The starting design was a 66-residue helical minibinder set against a histidine-containing phosphotransfer protein from Rhodamnia argentea.

Target sequence: MDPRLRQMQRRWTDCRNSLFREGILDDMFMELQELQDERNPDFIVETVALFFTNSENLIRDLYSELAQQNVGFRRVDARIHQLKGSSSSIGAKRVTNACIAFRDFCRARNLTECLRCLQQLKEELLLVKSKLETLFELENQLVAAGGSIPRVQRSF

Starting binder sequence: MYDELLKKVLKDLKKKFGDSQYKKLKKFIVKLYEDGDPEEAFYNIKALFGGFLSKELIEEIKKALK

Predicted structure:
Amino acid sequence: MDPRLRQMQRRWTDCRNSLFREGILDDMFMELQELQDERNPDFIVETVALFFTNSENLIRDLYSELAQQNVGFRRVDARIHQLKGSSSSIGAKRVTNACIAFRDFCRARNLTECLRCLQQLKEELLLVKSKLETLFELENQLVAAGGSIPRVQRSF
Amino acid sequence: MYDELLKKVLKDLKKKFGDSQYKKLKKFIVKLYEDGDPEEAFYNIKALFGGFLSKELIEEIKKALK
Repeated sequence: MDPRLRQMQRRWTDCRNSLFREGILDDMFMELQELQDERNPDFIVETVALFFTNSENLIRDLYSELAQQNVGFRRVDARIHQLKGSSSSIGAKRVTNACIAFRDFCRARNLTECLRCLQQLKEELLLVKSKLETLFELENQLVAAGGSIPRVQRSF
Repeated sequence: MYDELLKKVLKDLKKKFGDSQYKKLKKFIVKLYEDGDPEEAFYNIKALFGGFLSKELIEEIKKALK
């Protein structure tokens, strides 16, 4: 194997492993990767892109709702619930945990803590987005160089 | 109404995935539907798999979630 391709595969592997080690992703992301096949070669990239588009819309809607004079905490909770479900389904562990905490304060109608949680949730969402963009860029570079993406099962 | 939506979702996805991957995907989606609130399940289906579903089915899901 071309030594350059081997180094690119190591960079990809190190990047991927750090996401799990740091708790940014969990095993649900690996389950999604297993759904990708020759019929749907961009499945992960497209699924993650749709998740971020929908999540960014939810974040915008949450800021708008919390800025209302009379906050609809049921609507806020419904949007957090949606984001919790989708983030969990792609394995965005830190985002999921932030949603759980946010829902607790939403149910208590604690506006100050809801605003703090929303900012934290936005930060966690930006973090996993940035990390996945880096991972996908390494994949693109590897494929463009004629390499294959390593298959990593049950990574430690 | 939600049961019929689930059947339509699974039918569209079966066309897009190989048999092995479809079985894993079906198991994942059915578990989401059975373990929780159907509205929650369809929000997740739209958010994660909407790119594989027909535009008509996406609108059906949106109406059901409204």

All structures and binding effects here were predicted by computation, and none is an experimental finding.

The binder's second helix lay across the target's Met28, Leu35 and Ser89. Its third helix ran past the target's His81, Gln82 and Gly85, with binder Leu48, Phe49 and Phe52 resting on a patch formed by the target's Phe43, Thr47 and Ile90. The end of the binder's first helix and the following loop made backbone hydrogen bonds to the target loop carrying Asp37, Arg39 and Asn40. Each round changed the current lead, initially this design, and was compared with it.

## Round 1: position 44

Asn44Ser, in the binder's third helix, gave a predicted gain and became the current lead. Asparagine had packed on the target's Gly85 and hydrogen-bonded to the backbone of Ser86, whereas serine bonded to the backbone of Gly85. A shorter polar side chain probably fitted more easily this close to the target's main chain.

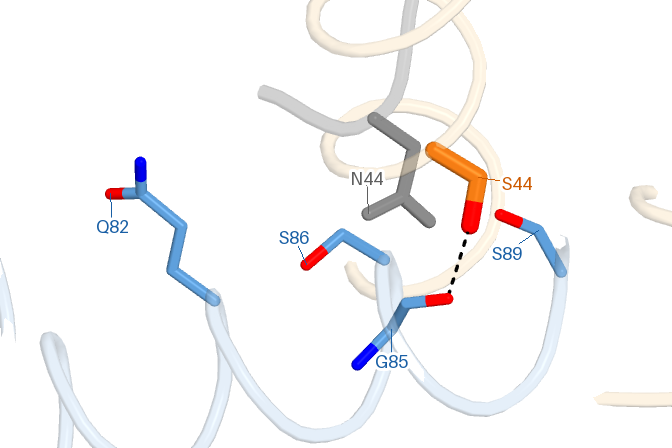
Asn44Ser near the target's Gly85 and Ser86, with the old side chain gray, the new one orange and target residues blue. Each close-up shows one of several predicted models, with close polar atoms joined by dashes; the description keeps to bonds found in a majority of the models.

## Round 2: positions 32 and 43

Leu32Ile/Tyr43Met left predicted affinity about the same and was not kept. In the second helix, isoleucine packed on the target's Ser89 as leucine had. In the third, methionine took over tyrosine's packing on the target's His81 and Gln82, so both positions retained their partners.

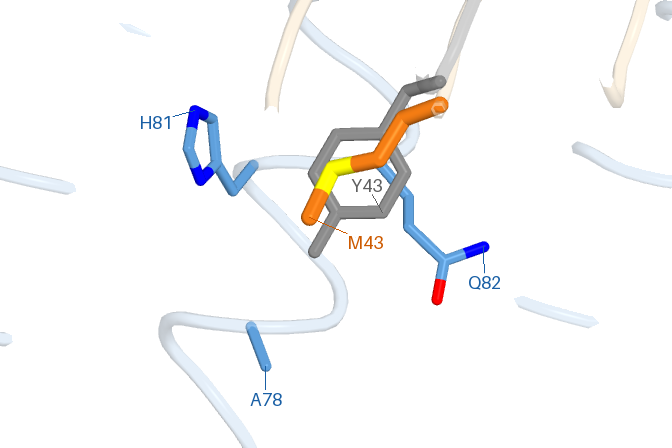
Tyr43Met with the target's Ala78, His81 and Gln82.

## Round 3: position 21

The predicted effect of Gln21His, in the second helix, was neutral, and glutamine stayed. Histidine traded a hydrogen bond to the backbone of the target's Leu35 for one to its Asp37, apparently an even exchange.

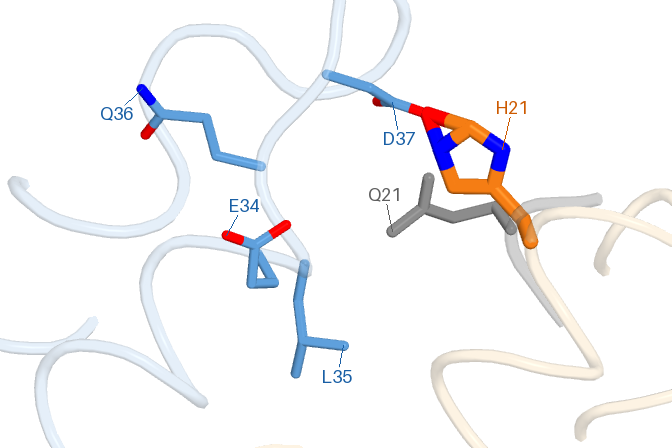
Gln21His beside the target's Leu35 and Asp37.

## Round 4: position 39

Glu39Leu made little predicted difference and was dropped. Both side chains packed on the target's His81 from the third helix, suggesting that this contact did not depend on charge.

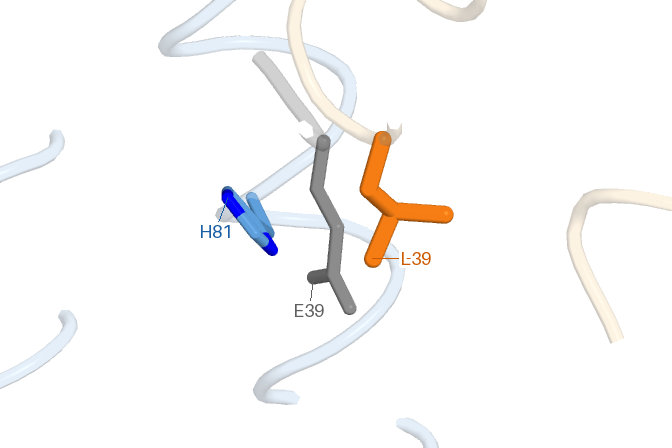
Glu39Leu next to the target's His81.

## Round 5: position 40

With Glu40Val, predicted affinity was higher, and the change was carried forward. Glutamate had reached from the third helix across the target's His81, Lys84 and Gly85, forming a salt bridge with Lys84. Valine touched only His81, while binder Tyr43 and Ser44 settled against the target's Ser86. The compact side chain may have improved the helix's seating enough to outweigh the lost salt bridge.

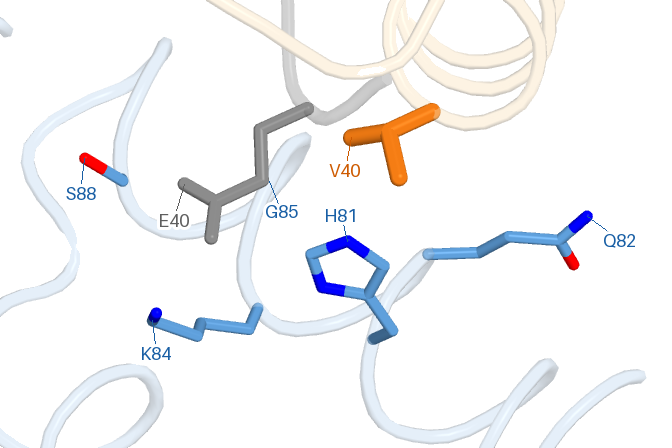
Glu40Val with the target's His81, Lys84 and Gly85.

## Round 6: position 28

Phe28Tyr, in the second helix, produced a predicted loss and was set aside. Phenylalanine had packed on the target's Met28, Leu32, Leu35 and Ser89. Tyrosine gained a hydrogen bond to the Ser89 backbone but kept only the Met28 packing. Accommodating the hydroxyl probably drew the ring away from its hydrophobic partners.

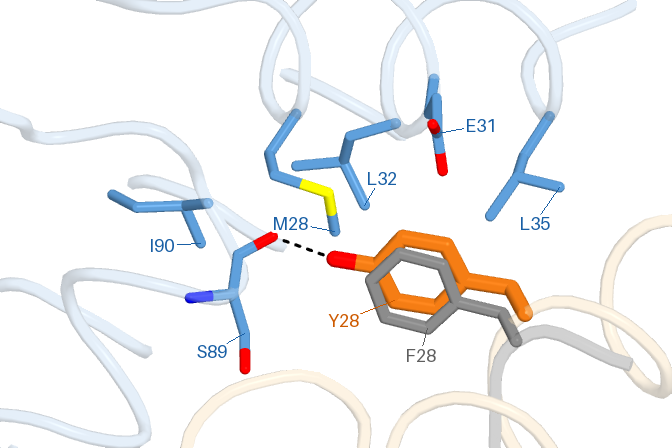
Phe28Tyr among the target's Met28, Leu32, Leu35 and Ser89.

## Round 7: positions 21 and 40

A large predicted loss followed Gln21Glu/Val40Leu, and neither change was kept. Glutamate gave up glutamine's hydrogen bonds to the target's Asn40 and Leu35 backbone, and put a negative charge near the target's Asp37. Leucine spread from the target's His81 onto Gln82 and Gly85, while binder Tyr43 and Ser44 lost their packing on Ser86. Repulsion, crowding or both could have been responsible.

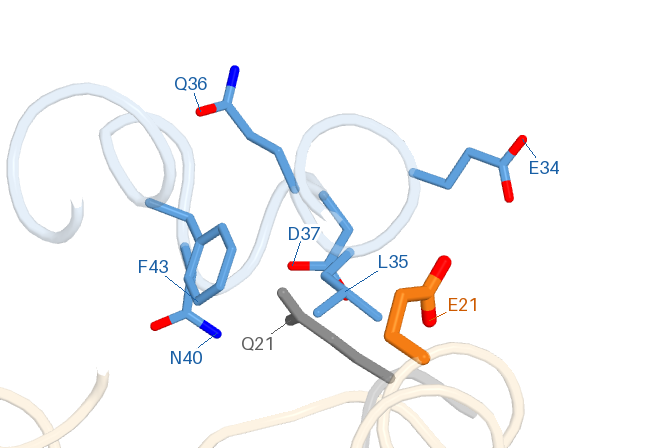
Gln21Glu near the target's Leu35, Asp37 and Asn40.

## Round 8: position 43

Tyr43Phe had no clear predicted effect, so the current lead stood. Both rings packed on the target's Leu58, Gln82 and Ser86, which suggested that the hydroxyl contributed little.

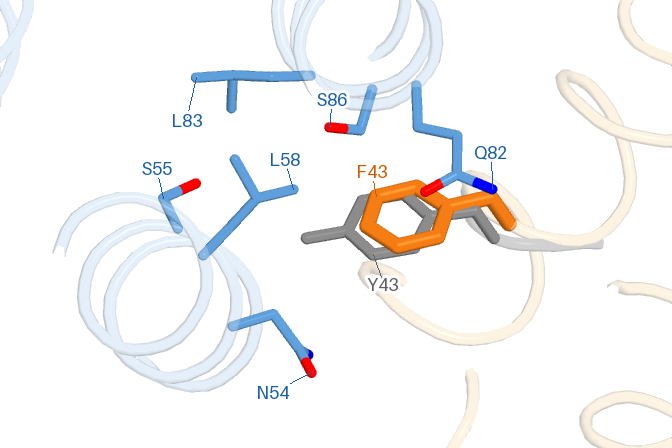
Tyr43Phe against the target's Leu58, Gln82 and Ser86.

## Round 9: positions 46 and 52

For Lys46Arg/Phe52Pro, both in the third helix, the predicted effect was strongly negative, and the pair was discarded. Lysine had hydrogen-bonded to the target's Asn54, whereas arginine only grazed Leu50. Proline still touched the target's Phe43, but it lacks an aromatic face and a backbone NH, and may have distorted the helix. Binder Tyr43 and Ser44 also lost contact with the target's Ser86.

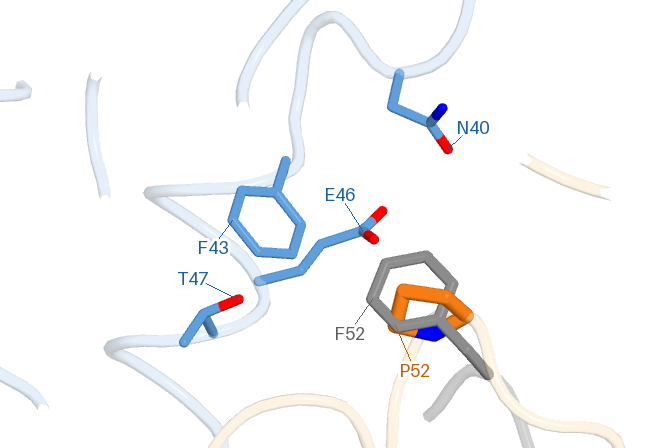
Phe52Pro beside the target's Phe43, Glu46 and Thr47.

## Round 10: position 32

Leu32Ile, this time alone, brought a predicted gain and joined the current lead. Leucine had by now been only brushing the target's Ser89, and isoleucine packed on it. Binder Lys31 also gained packing on the target's Met28 and a salt bridge with Glu31. The neutral result in round 2 may have reflected the accompanying methionine or the earlier background.

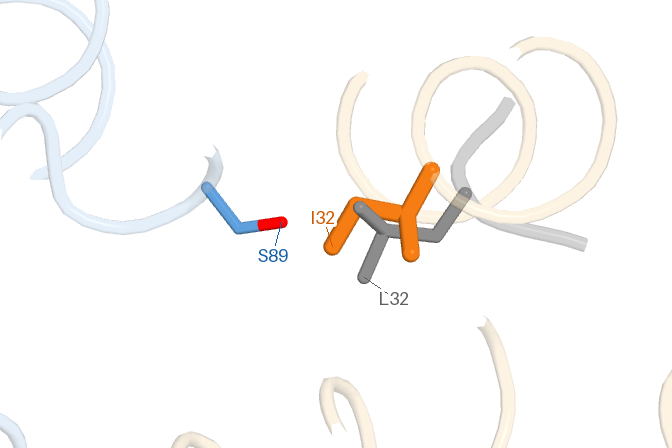
Leu32Ile facing the target's Ser89.

## Round 11: positions 18 and 32

Predicted affinity was much lower with Gly18Asp/Ile32Thr, which was not retained. In the binder's first loop, glycine had grazed the target's Arg39, while aspartate brought a like charge close to its Asp37. The smaller, polar threonine hardly reached the target's Ser89, and binder Lys31 lost its new contacts. Either change could have contributed.

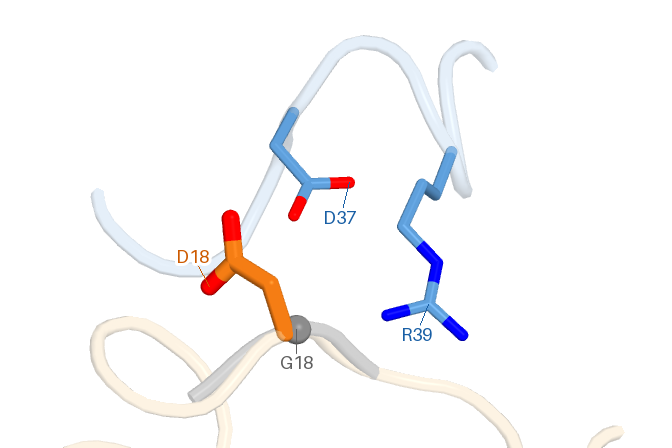
Gly18Asp near the target's Asp37 and Arg39.

## Round 12: positions 43 and 53

Tyr43Phe/Leu53Met had a positive predicted effect, and both changes were kept. Tyrosine had packed on the target's Gln82 and Ser86, while phenylalanine packed on Gln82 and the hydrophobic Leu58. Position 53, in a loop after the third helix, had no lasting target contact before or after. Since Tyr43Phe alone had been neutral on an earlier lead, the contacts did not settle where the gain came from.

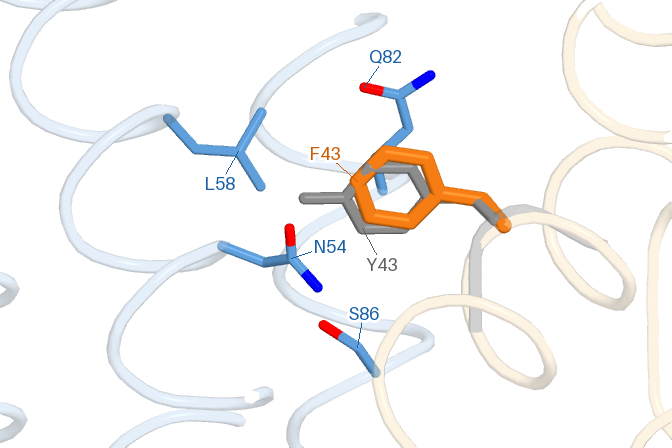
Tyr43Phe with the target's Leu58, Gln82 and Ser86.

## Round 13: positions 17 and 40

Phe17Leu/Val40Thr led to a predicted loss and was dropped. From the first loop, phenylalanine had packed on the target's Asn40 and Phe43 and made a backbone hydrogen bond to Arg39. Leucine merely skimmed Asn40. Threonine kept valine's packing on the target's His81 and added a hydrogen bond to it. Weaker loop packing was a possible cause, though neither change was tested alone.

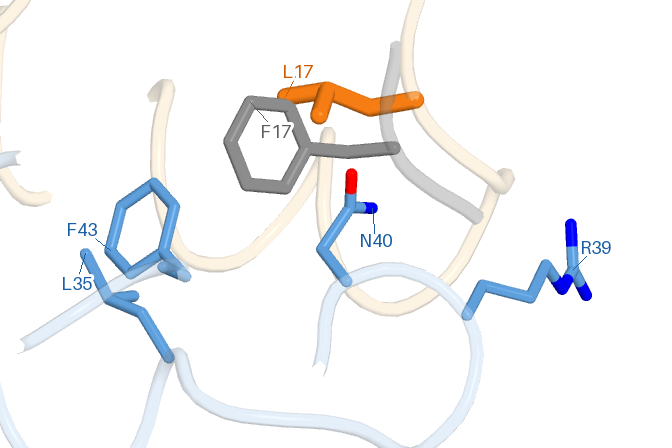
Phe17Leu beside the target's Arg39, Asn40 and Phe43.

## Round 14: position 17

Phe17Arg barely moved predicted affinity, and phenylalanine stayed. Arginine gave up the same packing and backbone bond, but hydrogen-bonded to the target's Asn40. That bond may have compensated, so a ring did not appear essential here.

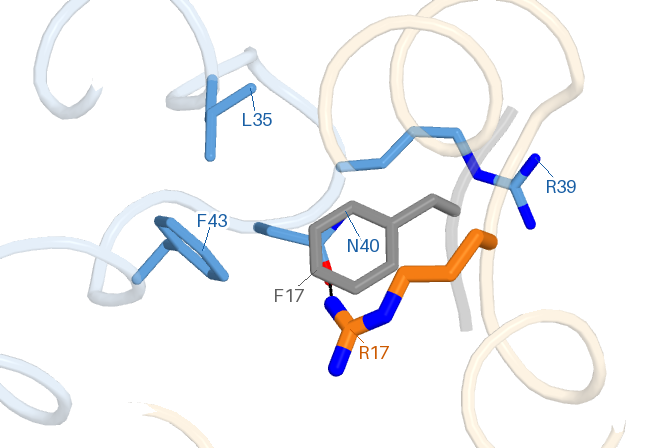
Phe17Arg with the target's Arg39, Asn40 and Phe43.

## Round 15: positions 28 and 31

The predicted effect of Phe28Leu/Lys31Leu was negative, and the current lead was unchanged. Phenylalanine had covered the target's Met28, Glu31 and Leu32, but leucine reached only Leu32. At binder position 31, the packing on Met28 and salt bridge with Glu31 both vanished. Together, the shorter side chains probably loosened the second helix's hold.

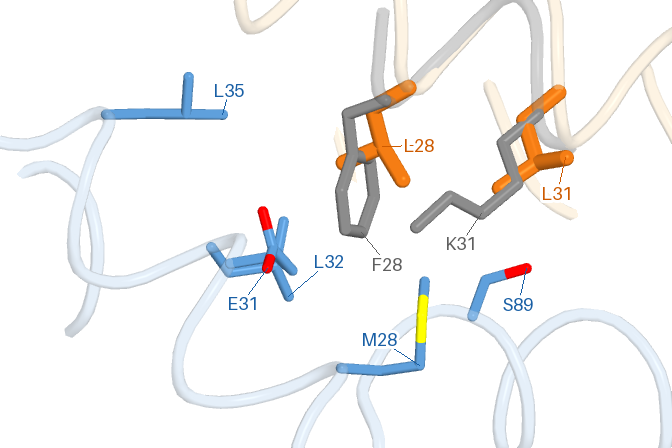
Phe28Leu/Lys31Leu opposite the target's Met28, Glu31 and Leu32.

## Round 16: positions 18 and 36

Gly18Pro/Gly36Gln yielded a predicted gain and became the current lead. Proline packed on the target's Arg39, which glycine had scarcely met, and may have stiffened the first loop. Between the second and third helices, Gly36 had made no stable contact, whereas glutamine packed on the target's Gly85 and hydrogen-bonded to its backbone and to Ser89. Binder Ser20 also gained a hydrogen bond to the target's Arg39, though binder Lys15 and Lys16 lost their backbone bonds to that loop. The two changes' shares could not be separated.

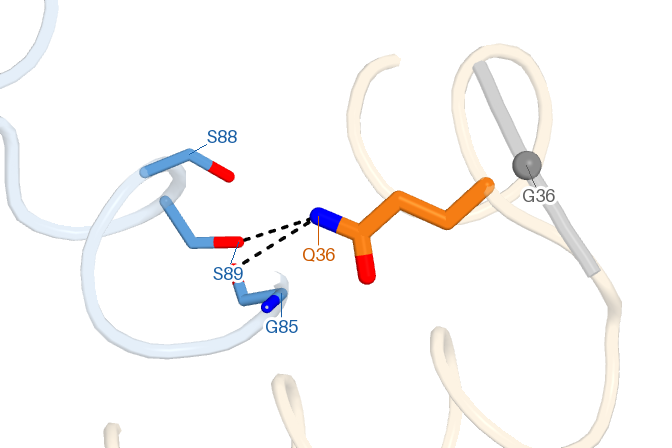
Gly36Gln beside the target's Gly85, Ser88 and Ser89.

## Round 17: position 34

Predicted affinity was essentially unchanged by Glu34Asn, which was not adopted. Neither side chain at this second-helix position made lasting contact with the target, consistent with a site outside the interface.

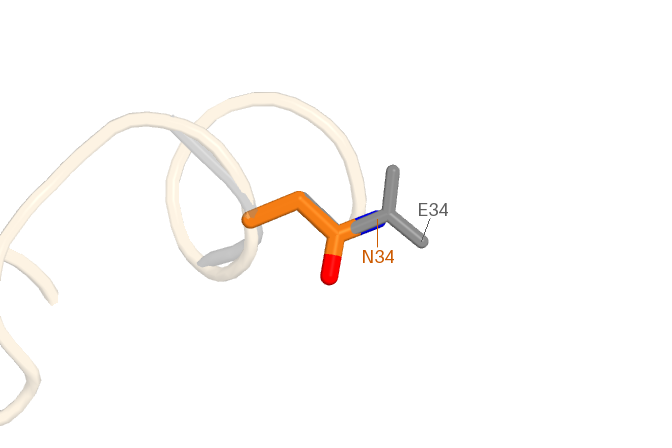
Glu34Asn, with no target residue near enough to be drawn.

## Round 18: position 47

Ala47Thr, in the third helix, lowered predicted affinity and was not kept. Alanine had packed on the target's Asn54 and shared a main-chain hydrogen bond with Phe51. Threonine packed on Phe51, Asn54 and Ser86 but lost that bond, and binder Leu25 came away from the target's Leu35. The branched side chain was probably too bulky for so close an approach.

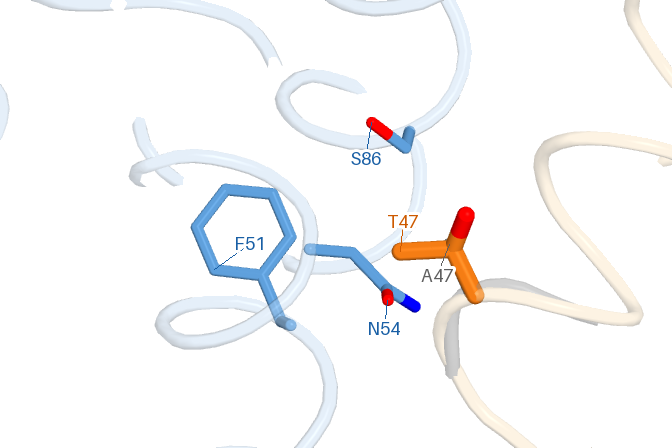
Ala47Thr among the target's Phe51, Asn54 and Ser86.

## What the predictions favored

The best design came from round 16 and carried Gly18Pro/Leu32Ile/Gly36Gln/Glu40Val/Tyr43Phe/Asn44Ser/Leu53Met. Its predicted affinity was far higher than the starting design's, and its interface was modelled with confidence.

Final binder sequence: MYDELLKKVLKDLKKKFPDSQYKKLKKFIVKIYEDQDPEVAFFSIKALFGGFMSKELIEEIKKALK

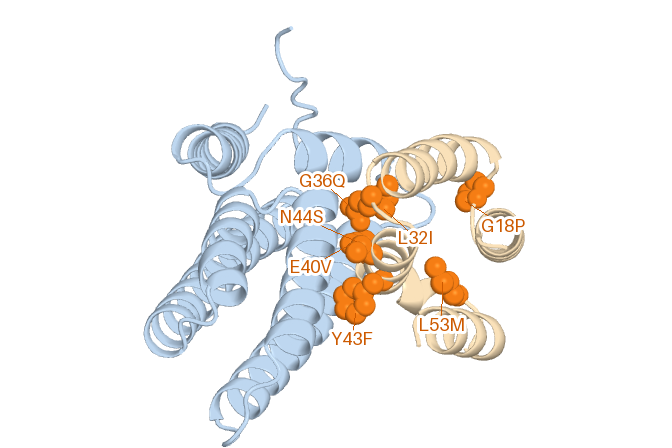
The final complex, with the target pale blue, the binder pale orange and side chains that differ from the start shown as orange spheres.

The predictions favored hydrophobic packing through the middle of the interface: binder Phe28 on the target's Met28, Leu32 and Leu35, and binder Ile32 on Ser89. Binder Leu48, Phe49 and Phe52 covered the target's Phe43, Thr47 and Ile90 patch throughout, and either phenylalanine or tyrosine suited binder position 43, by the target's Gln82. Small side chains fared best where the third helix ran close to the target, with valine at 40, serine at 44 and alanine at 47.

Around the edges, the favored design paired binder Lys31 with the target's Glu31, Gln36 with the target's Gly85 and Ser89, and Pro18 and a neutral hydrogen-bond donor at 21 with the target's Asp37–Asn40 loop. The predictions argued against tyrosine at binder position 28 and extra bulk at 47. Less certainly, since these came in pairs, they disfavored acidic residues at 18 or 21 near the target's Asp37, leucine at 17, 28, 31 or 40, threonine at 32 and proline at 52.